Q: The target is bacterial uridine kinase: MKKARVIVVSGVTASGKTTFIQKVANLCPGTAVLSFDDYSIDALPCAPSSEALLKEPYEAINQFDIQPLINDLKQIIHHCTLILIDFPFGYVHQQLAPSIDKVIYLRTPLDIVLGRLIIRDFQQQPEKIINWVTGYLEEARPLFLMHEEIISPQADYIRDGTIDLQDQMTWFKEEVLAEKTIFAE

The starting minibinder is: DLFELIRVLARLEERYERRLERRAEFPGITAESRLEIEARYLEAVAYVIEQYEEGNLSRFFLLFFLFS

In silico complex, binder last:
Amino acid sequence: MKKARVIVVSGVTASGKTTFIQKVANLCPGTAVLSFDDYSIDALPCAPSSEALLKEPYEAINQFDIQPLINDLKQIIHHCTLILIDFPFGYVHQQLAPSIDKVIYLRTPLDIVLGRLIIRDFQQQPEKIINWVTGYLEEARPLFLMHEEIISPQADYIRDGTIDLQDQMTWFKEEVLAEKTIFAE
Amino acid sequence: DLFELIRVLARLEERYERRLERRAEFPGITAESRLEIEARYLEAVAYVIEQYEEGNLSRFFLLFFLFS
């Protein structure tokens, strides 16, 4: 079987990546999904610090050990027609970049991201919200801004993560799926 | 904070289970591949516990939630 098309969906947490990917996979039979999150790469000793990500983002992003994701990709790329990868770093991680046909960056306004995170993570512990929001303003927000500055400019498509999901799917089918793979050489 | 440790550990387990499910959808998860997946999960668990004991868990909380 010919190589699957590999499409990466990037964005910060709560930007809508999971919802987008699930909807595409439901509409497109023969779609496989990989997610950076599933490999616990960010919980290993080799993961870069927040400080390194802010100071030297290109070098720090490439410190994430994504080899298990690469191994899974190699095993599935000839067994399906489309692979969606929930991967936060777009083309910036050099080990994955050669395998990527397209990057879609979901850019969601950070105030909406904050609201989504509070609703998602603190429904059962509302008493922890104030302390968490303090850490968001001091530590998380700078990282989200760095992420948008570093990752989104290289993406093939930048999409507002608040667009109605059906309209996103219409766009995806017409503009992404209809387009022949540019990097299939 | 023990509550935060429990949340992080539960997240690691969810990640491990999702990886197994996704690999089962494509041909041939071998006994060797299953062991490798489990070893990666256990390595992450051990590191998180070590960082909790050293008072460093807050860095995992932010990183865990920033890109998931």
């Amino acid at each position: 079987m010919k190589k699957a098309r590999v499409i990466v969906v990037s964005g910060v947490t709560a930007s809508g990546k999971t919802t987008f990917i699930q909807k595409v996979a439901n509409l497109c039979p023969g779609t496989a999904v990989l997610s950076f999150d599933d490999y616990s790469i960010d919980a290993l000793p080799c993961a870069p610090s927040s400080e390194a990500l802010l100071k030297e983002p290109y070098e720090a992003i490439n410190q994430f050990d994504i080899q298990p994701l690469i191994n899974d990709l190699k095993q599935i790329i000839h067994h399906c027609t489309l692979i969606l990868i929930d991967f936060p770093f777009g083309y910036v991680h050099q080990q994955l970049a050669p395998s990527i046909d397209k990057v879609i960056y979901l850019r969601t306004p950070l105030d909406i991201v904050l609201g989504r995170l509070i609703i998602r993570d603190f429904q059962q512990q509302p008493e922890k919200i104030i302390n968490w929001v303090t850490g968001y303003l001091e530590e998380a927000r700078p990282l989200f801004l760095m992420h948008e500055e570093i990752i989104s400019p290289q993406a093939d498509y930048i999409r507002d993560g608040t667009i109605d999901l059906q309209d996103q799917m219409t766009w995806f089918k017409e503009e992404v799926l209809a387009e022949k793979t540019i990097f299939a050489e | 904070d023990l509550f935060e440790l429990i949340r992080v550990l539960a997240r690691l387990e969810e990640r491990y289970e999702r990886r197994l499910e996704r690999r089962a959808e494509f041909p041939g998860i071998t006994a060797e591949s299953r062991l490798e997946i489990e070893a990666r999960y256990l390595e992450a668990v051990a590191y998180v516990i070590e960082q909790y004991e050293e008072g460093n868990l807050s860095r995992f909380f932010l990183l865990f939630f920033l890109f998931s």

A: Every structure and binding change here is predicted by computation, not measured.

Q: The first candidate changes L to R at binder position 63, which only grazes target D42, P48 and L53. What's the likely effect?

A: Likely no real change. Arginine hydrogen-bonds to the backbone of target P48, apparently adding little. The starting sequence remains the working design.

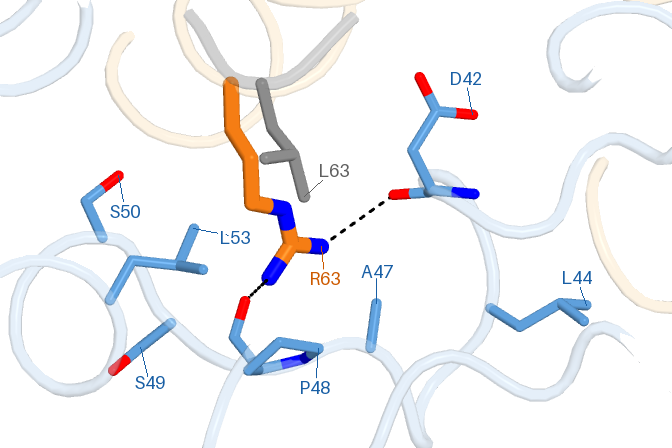
L to R at position 63 near target D42, P48 and L53, with the old side chain gray, the new one orange and the target blue. In every panel, a dashed line is a polar contact in that particular model; a bond that most other predictions lack is treated as absent in the text.

Q: Is R to D at position 59, a loop site with no steady target contact, deleterious to binding?

A: No, it is predicted to be neutral. Aspartate hydrogen-bonds to target S50, but charge seems to matter little here. Arginine stays.

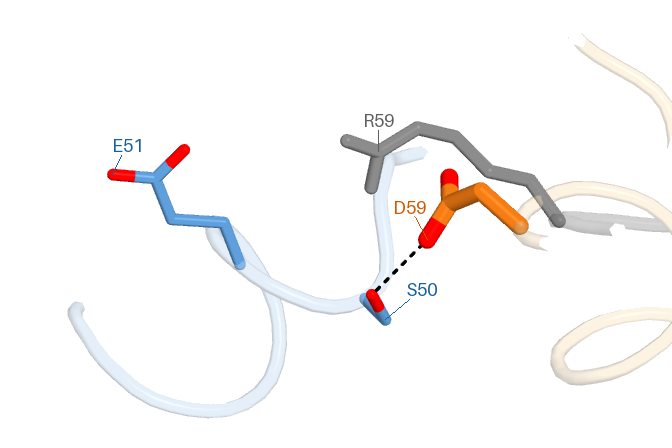
R to D at position 59 near target S50 and E51.

Q: Next come F to Y at position 60, which rests on target A43, and F to W at position 67, which touches target K17, P88, F89 and H147. What do they do to the strength of the complex?

A: Nothing notable is predicted, so neither is kept. Tyrosine adds a hydrogen bond to target A43's backbone, while tryptophan reaches target F36 but loses the backbone bond to K17. Both sites seem to tolerate larger aromatics.

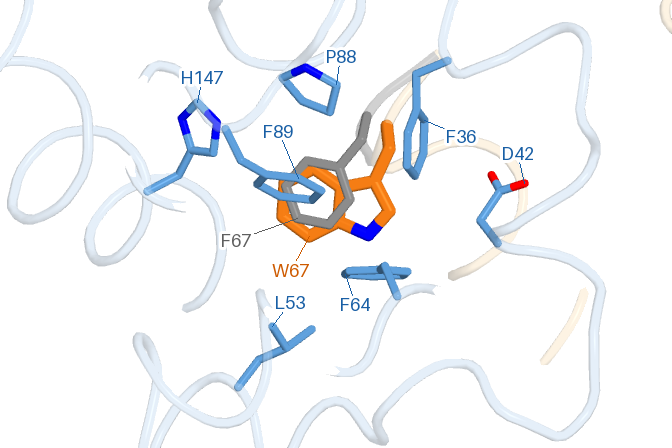
F to W at position 67 among target F36, P88, F89 and H147.

Q: What's the likely effect of S to D at position 68, whose backbone hydrogen-bonds to target T13?

A: Likely little change, and serine stays. The backbone bond survives, and the like charge now near target D37 has no evident net cost.

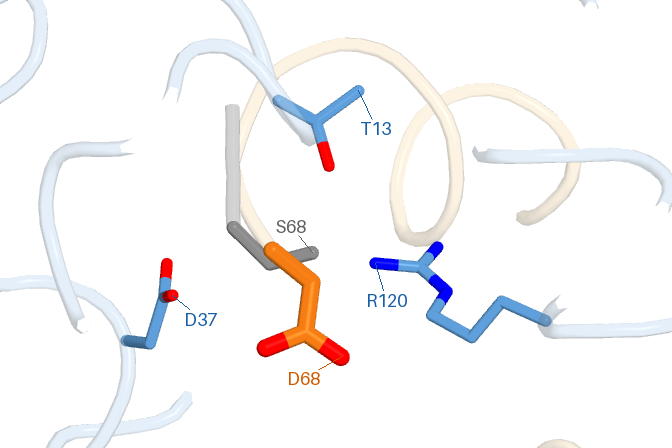
S to D at position 68 near target T13 and D37.

Q: Is E to Q at position 43, which lies against target L44, deleterious?

A: No, it is computed to be neutral and is not adopted. Glutamine packs the same way, suggesting that this contact needs no charge.

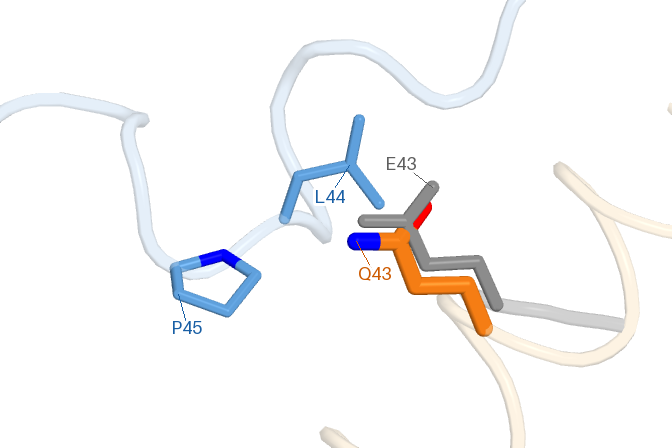
E to Q at position 43 beside target L44 and P45.

Q: The backbone of binder F65 hydrogen-bonds to target T13. What does F to T at position 65 do to the complex?

A: It is predicted to strengthen it, and joins the working design. Threonine keeps the bond while packing shifts elsewhere, with binder L62 replacing L66 against target A140. Shedding a ring with no steady packing partner may help, but the contacts don't settle why.

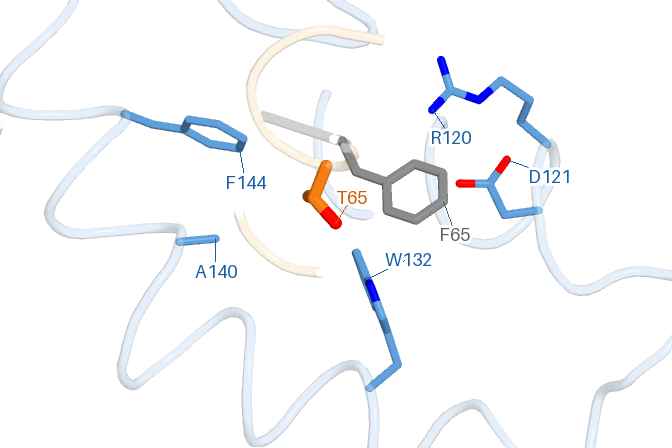
F to T at position 65 near target R120, W132 and F144.

Q: Binder R19 packs on target Y39 and forms a salt bridge with D72, while binder Y47 touches target A43, L44 and P45. What's the likely effect of R to K at position 19 with Y to H at position 47?

A: Likely a gain in binding, and both are carried forward. Lysine keeps those contacts, hydrogen-bonds to target Y39 and packs on D38. The smaller histidine retains target L44 and P45. The binder also shifts, bringing its R7 into a salt bridge with target D121. The pair may allow a better fit, though neither can be credited alone.

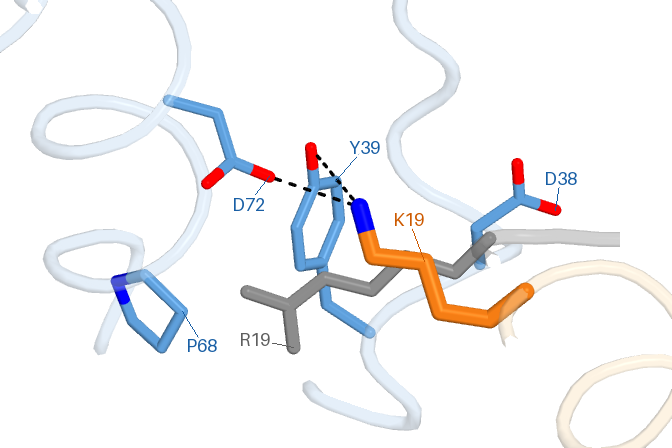
R to K at position 19 among target D38, Y39 and D72.

Q: Is F to Y at position 26, which now lacks steady target contact, deleterious?

A: No, the prediction is neutral. Tyrosine finds no lasting partner either, so its hydroxyl presumably goes unused. Phenylalanine stays.

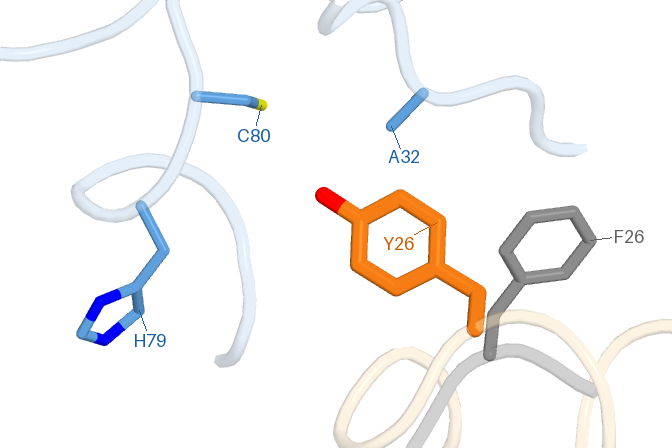
F to Y at position 26 near target A32 and H79.

Q: Binder R40 hydrogen-bonds to target Y39's backbone and packs against Y39, L44 and P68. What does R to T at position 40 do to the complex?

A: It weakens the modelled complex and is dropped. Threonine keeps only target L44, probably being too short to span the patch.

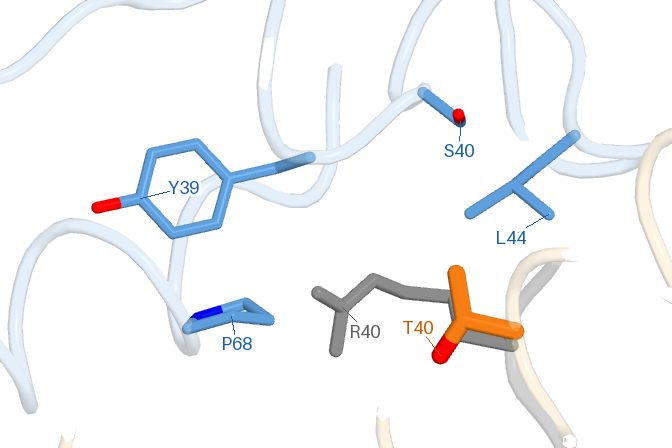
R to T at position 40 near target Y39, L44 and P68.

Q: What's the likely effect of K to R at position 19, beside target D38, Y39 and D72, with F to V at position 60, whose ring now lies against target W132, G135, Y136, E139 and A140?

A: Likely a loss in binding, so both are discarded. Arginine keeps the salt bridge to target D72 but loses the hydrogen bond to Y39, and valine makes no steady contact. Either loss could be responsible.

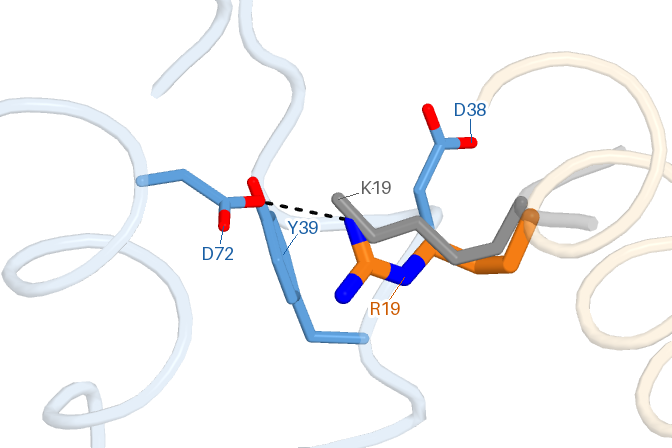
K to R at position 19 among target D38, Y39 and D72.

Q: Binder R59 now bonds with target N131 and E139. Binder L66 packs on target A140, L143 and F144, with a backbone bond to T13. Is R to E at position 59 with L to R at position 66 deleterious?

A: Yes, severely so in the prediction, and neither is kept. The binder shifts, glutamate only brushes target F122 and W132, and arginine has no stable contact. A charge plausibly suits leucine's hydrophobic patch poorly, though glutamate could also be repelled by target E139.

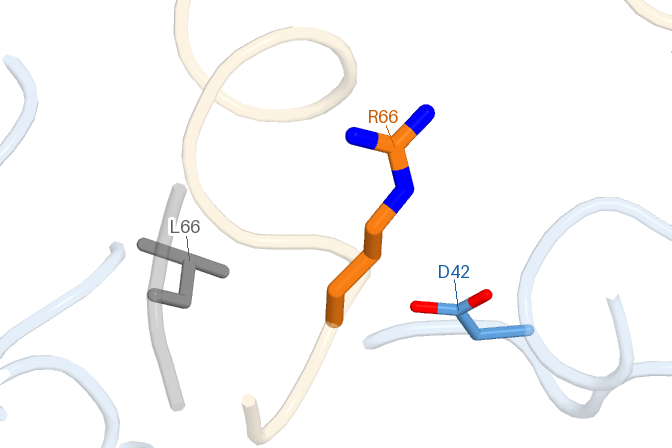
L to R at position 66 near target D42, with the two binders superimposed.

Q: Binder A31 touches target N71, and its backbone bonds to D72. What does A to T at position 31 do to the complex?

A: Nothing notable in the model, so alanine stays. Threonine adds a hydrogen bond to target D72 and packing on Q75, perhaps offset by contacts lost elsewhere.

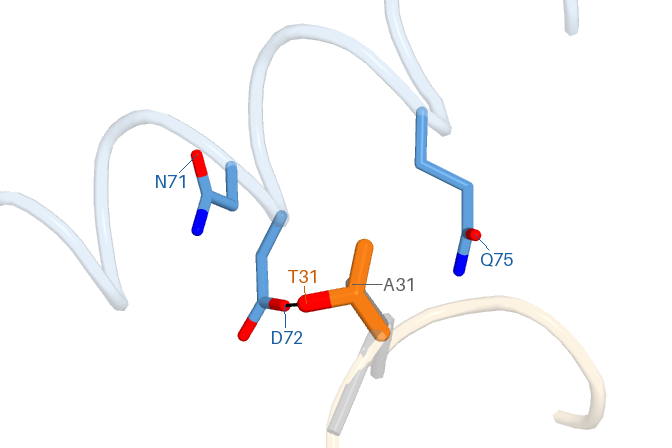
A to T at position 31 beside target N71, D72 and Q75.

Q: Binder R18 forms a salt bridge with target D38, and binder F67 sits among target V12, P88, F89, L143, F144 and H147. What's the likely effect of R to V at position 18 with F to I at position 67?

A: Likely a large loss, and both are dropped. No reliable binding arrangement emerges. Valine cannot form a salt bridge and isoleucine may underfill the pocket, but their effects can't be separated.

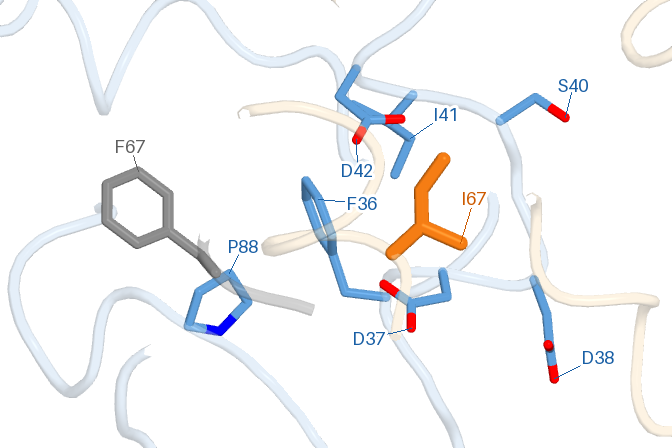
F to I at position 67, overlaid on the working design's pose near target F36, D42 and P88.

Q: Is F to L at binder position 64, whose backbone bonds to target D42, deleterious?

A: No, it is expected to be neutral. Leucine trades that bond for packing on target D42 and A43, so the ring seems dispensable. The working design is unchanged.

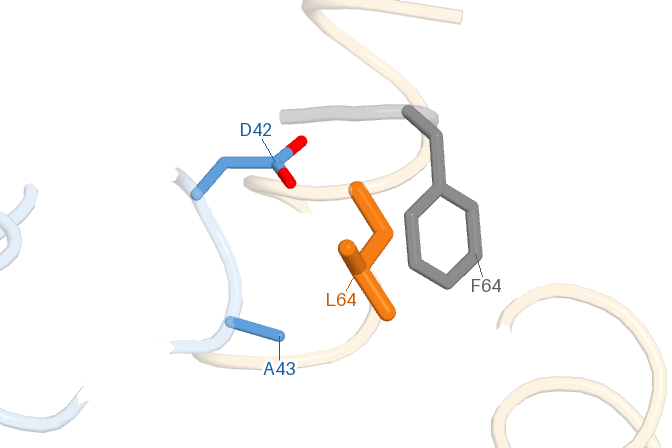
F to L at position 64 beside target D42 and A43.

Q: Binder L63 now packs on target D42, L53, F64 and F89, with a backbone bond to D42. What does L to V at position 63 do to the complex?

A: Nothing notable is predicted, and leucine stays. Valine only skims target D42 and L53. As with arginine earlier, the site appears forgiving.

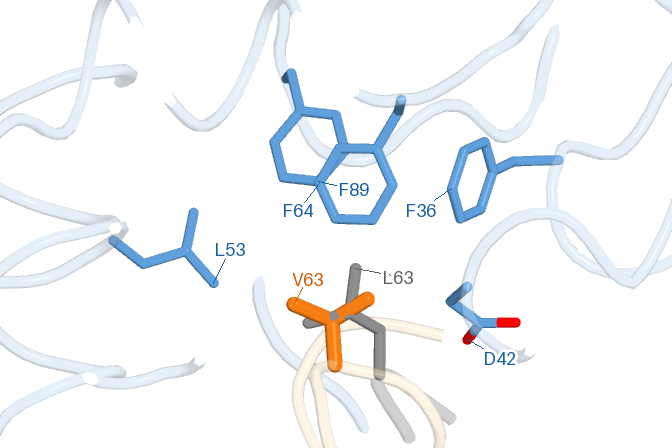
L to V at position 63 near target D42, L53 and F89.

Q: What's the likely effect of L to P at position 12, which rests on target A43, with K to L at position 19, beside target D38, Y39 and D72?

A: Likely a large loss, with no dependable placement of the binder, so neither is kept. Proline may disrupt the first helix, and leucine cannot make lysine's polar bonds. Either could explain it.

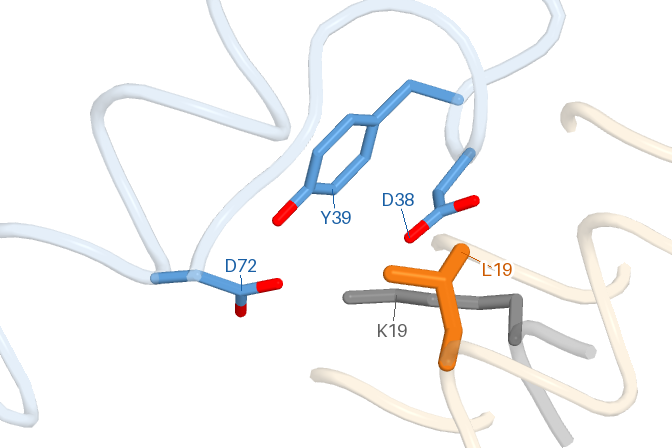
K to L at position 19 near target D38, Y39 and D72.

Q: Is R to M at position 59, which bonds with target N131 and E139, deleterious?

A: No, it is predicted to be neutral, and is not adopted. Methionine makes no steady contact, so arginine's bonds look expendable.

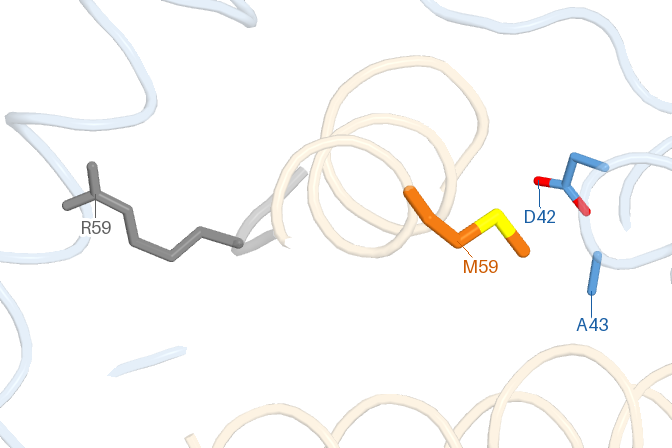
R to M at position 59 near target D42 and A43, with the two binders superimposed.

Q: Which design is best overall?

A: The one with R to K at position 19, Y to H at position 47 and F to T at position 65, predicted to bind far better than the start: DLFELIRVLARLEERYERKLERRAEFPGITAESRLEIEARYLEAVAHVIEQYEEGNLSRFFLLFTLFS

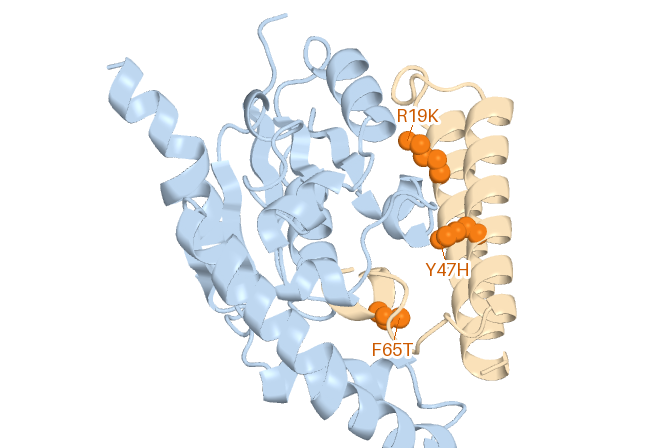
The final complex, with the target pale blue, the binder pale orange and the substituted side chains as orange spheres.

Q: What does this target want from a binder?

A: The predictions favor positive side chains along the first helix, at binder positions 7, 11, 15, 18 and 19, facing target D121, D37, D42, D38 and D72. They also favor hydrophobic packing near the binder's C-terminus, with aromatics at 60 and 67 and leucine at 66, and a long arginine at 40 across target Y39, L44 and P68. Threonine is preferred to phenylalanine at 65, and lysine at 19 is favored together with histidine at 47. Binder positions 26, 31, 43, 59, 63, 64 and 68 tolerate the single substitutions tried.

The predictions argue against shortening position 40. On the less certain evidence of paired substitutions, they also disfavor small aliphatics at 60 or 67, charge at 66, loss of positive charge at 18 or 19, and proline in the first helix.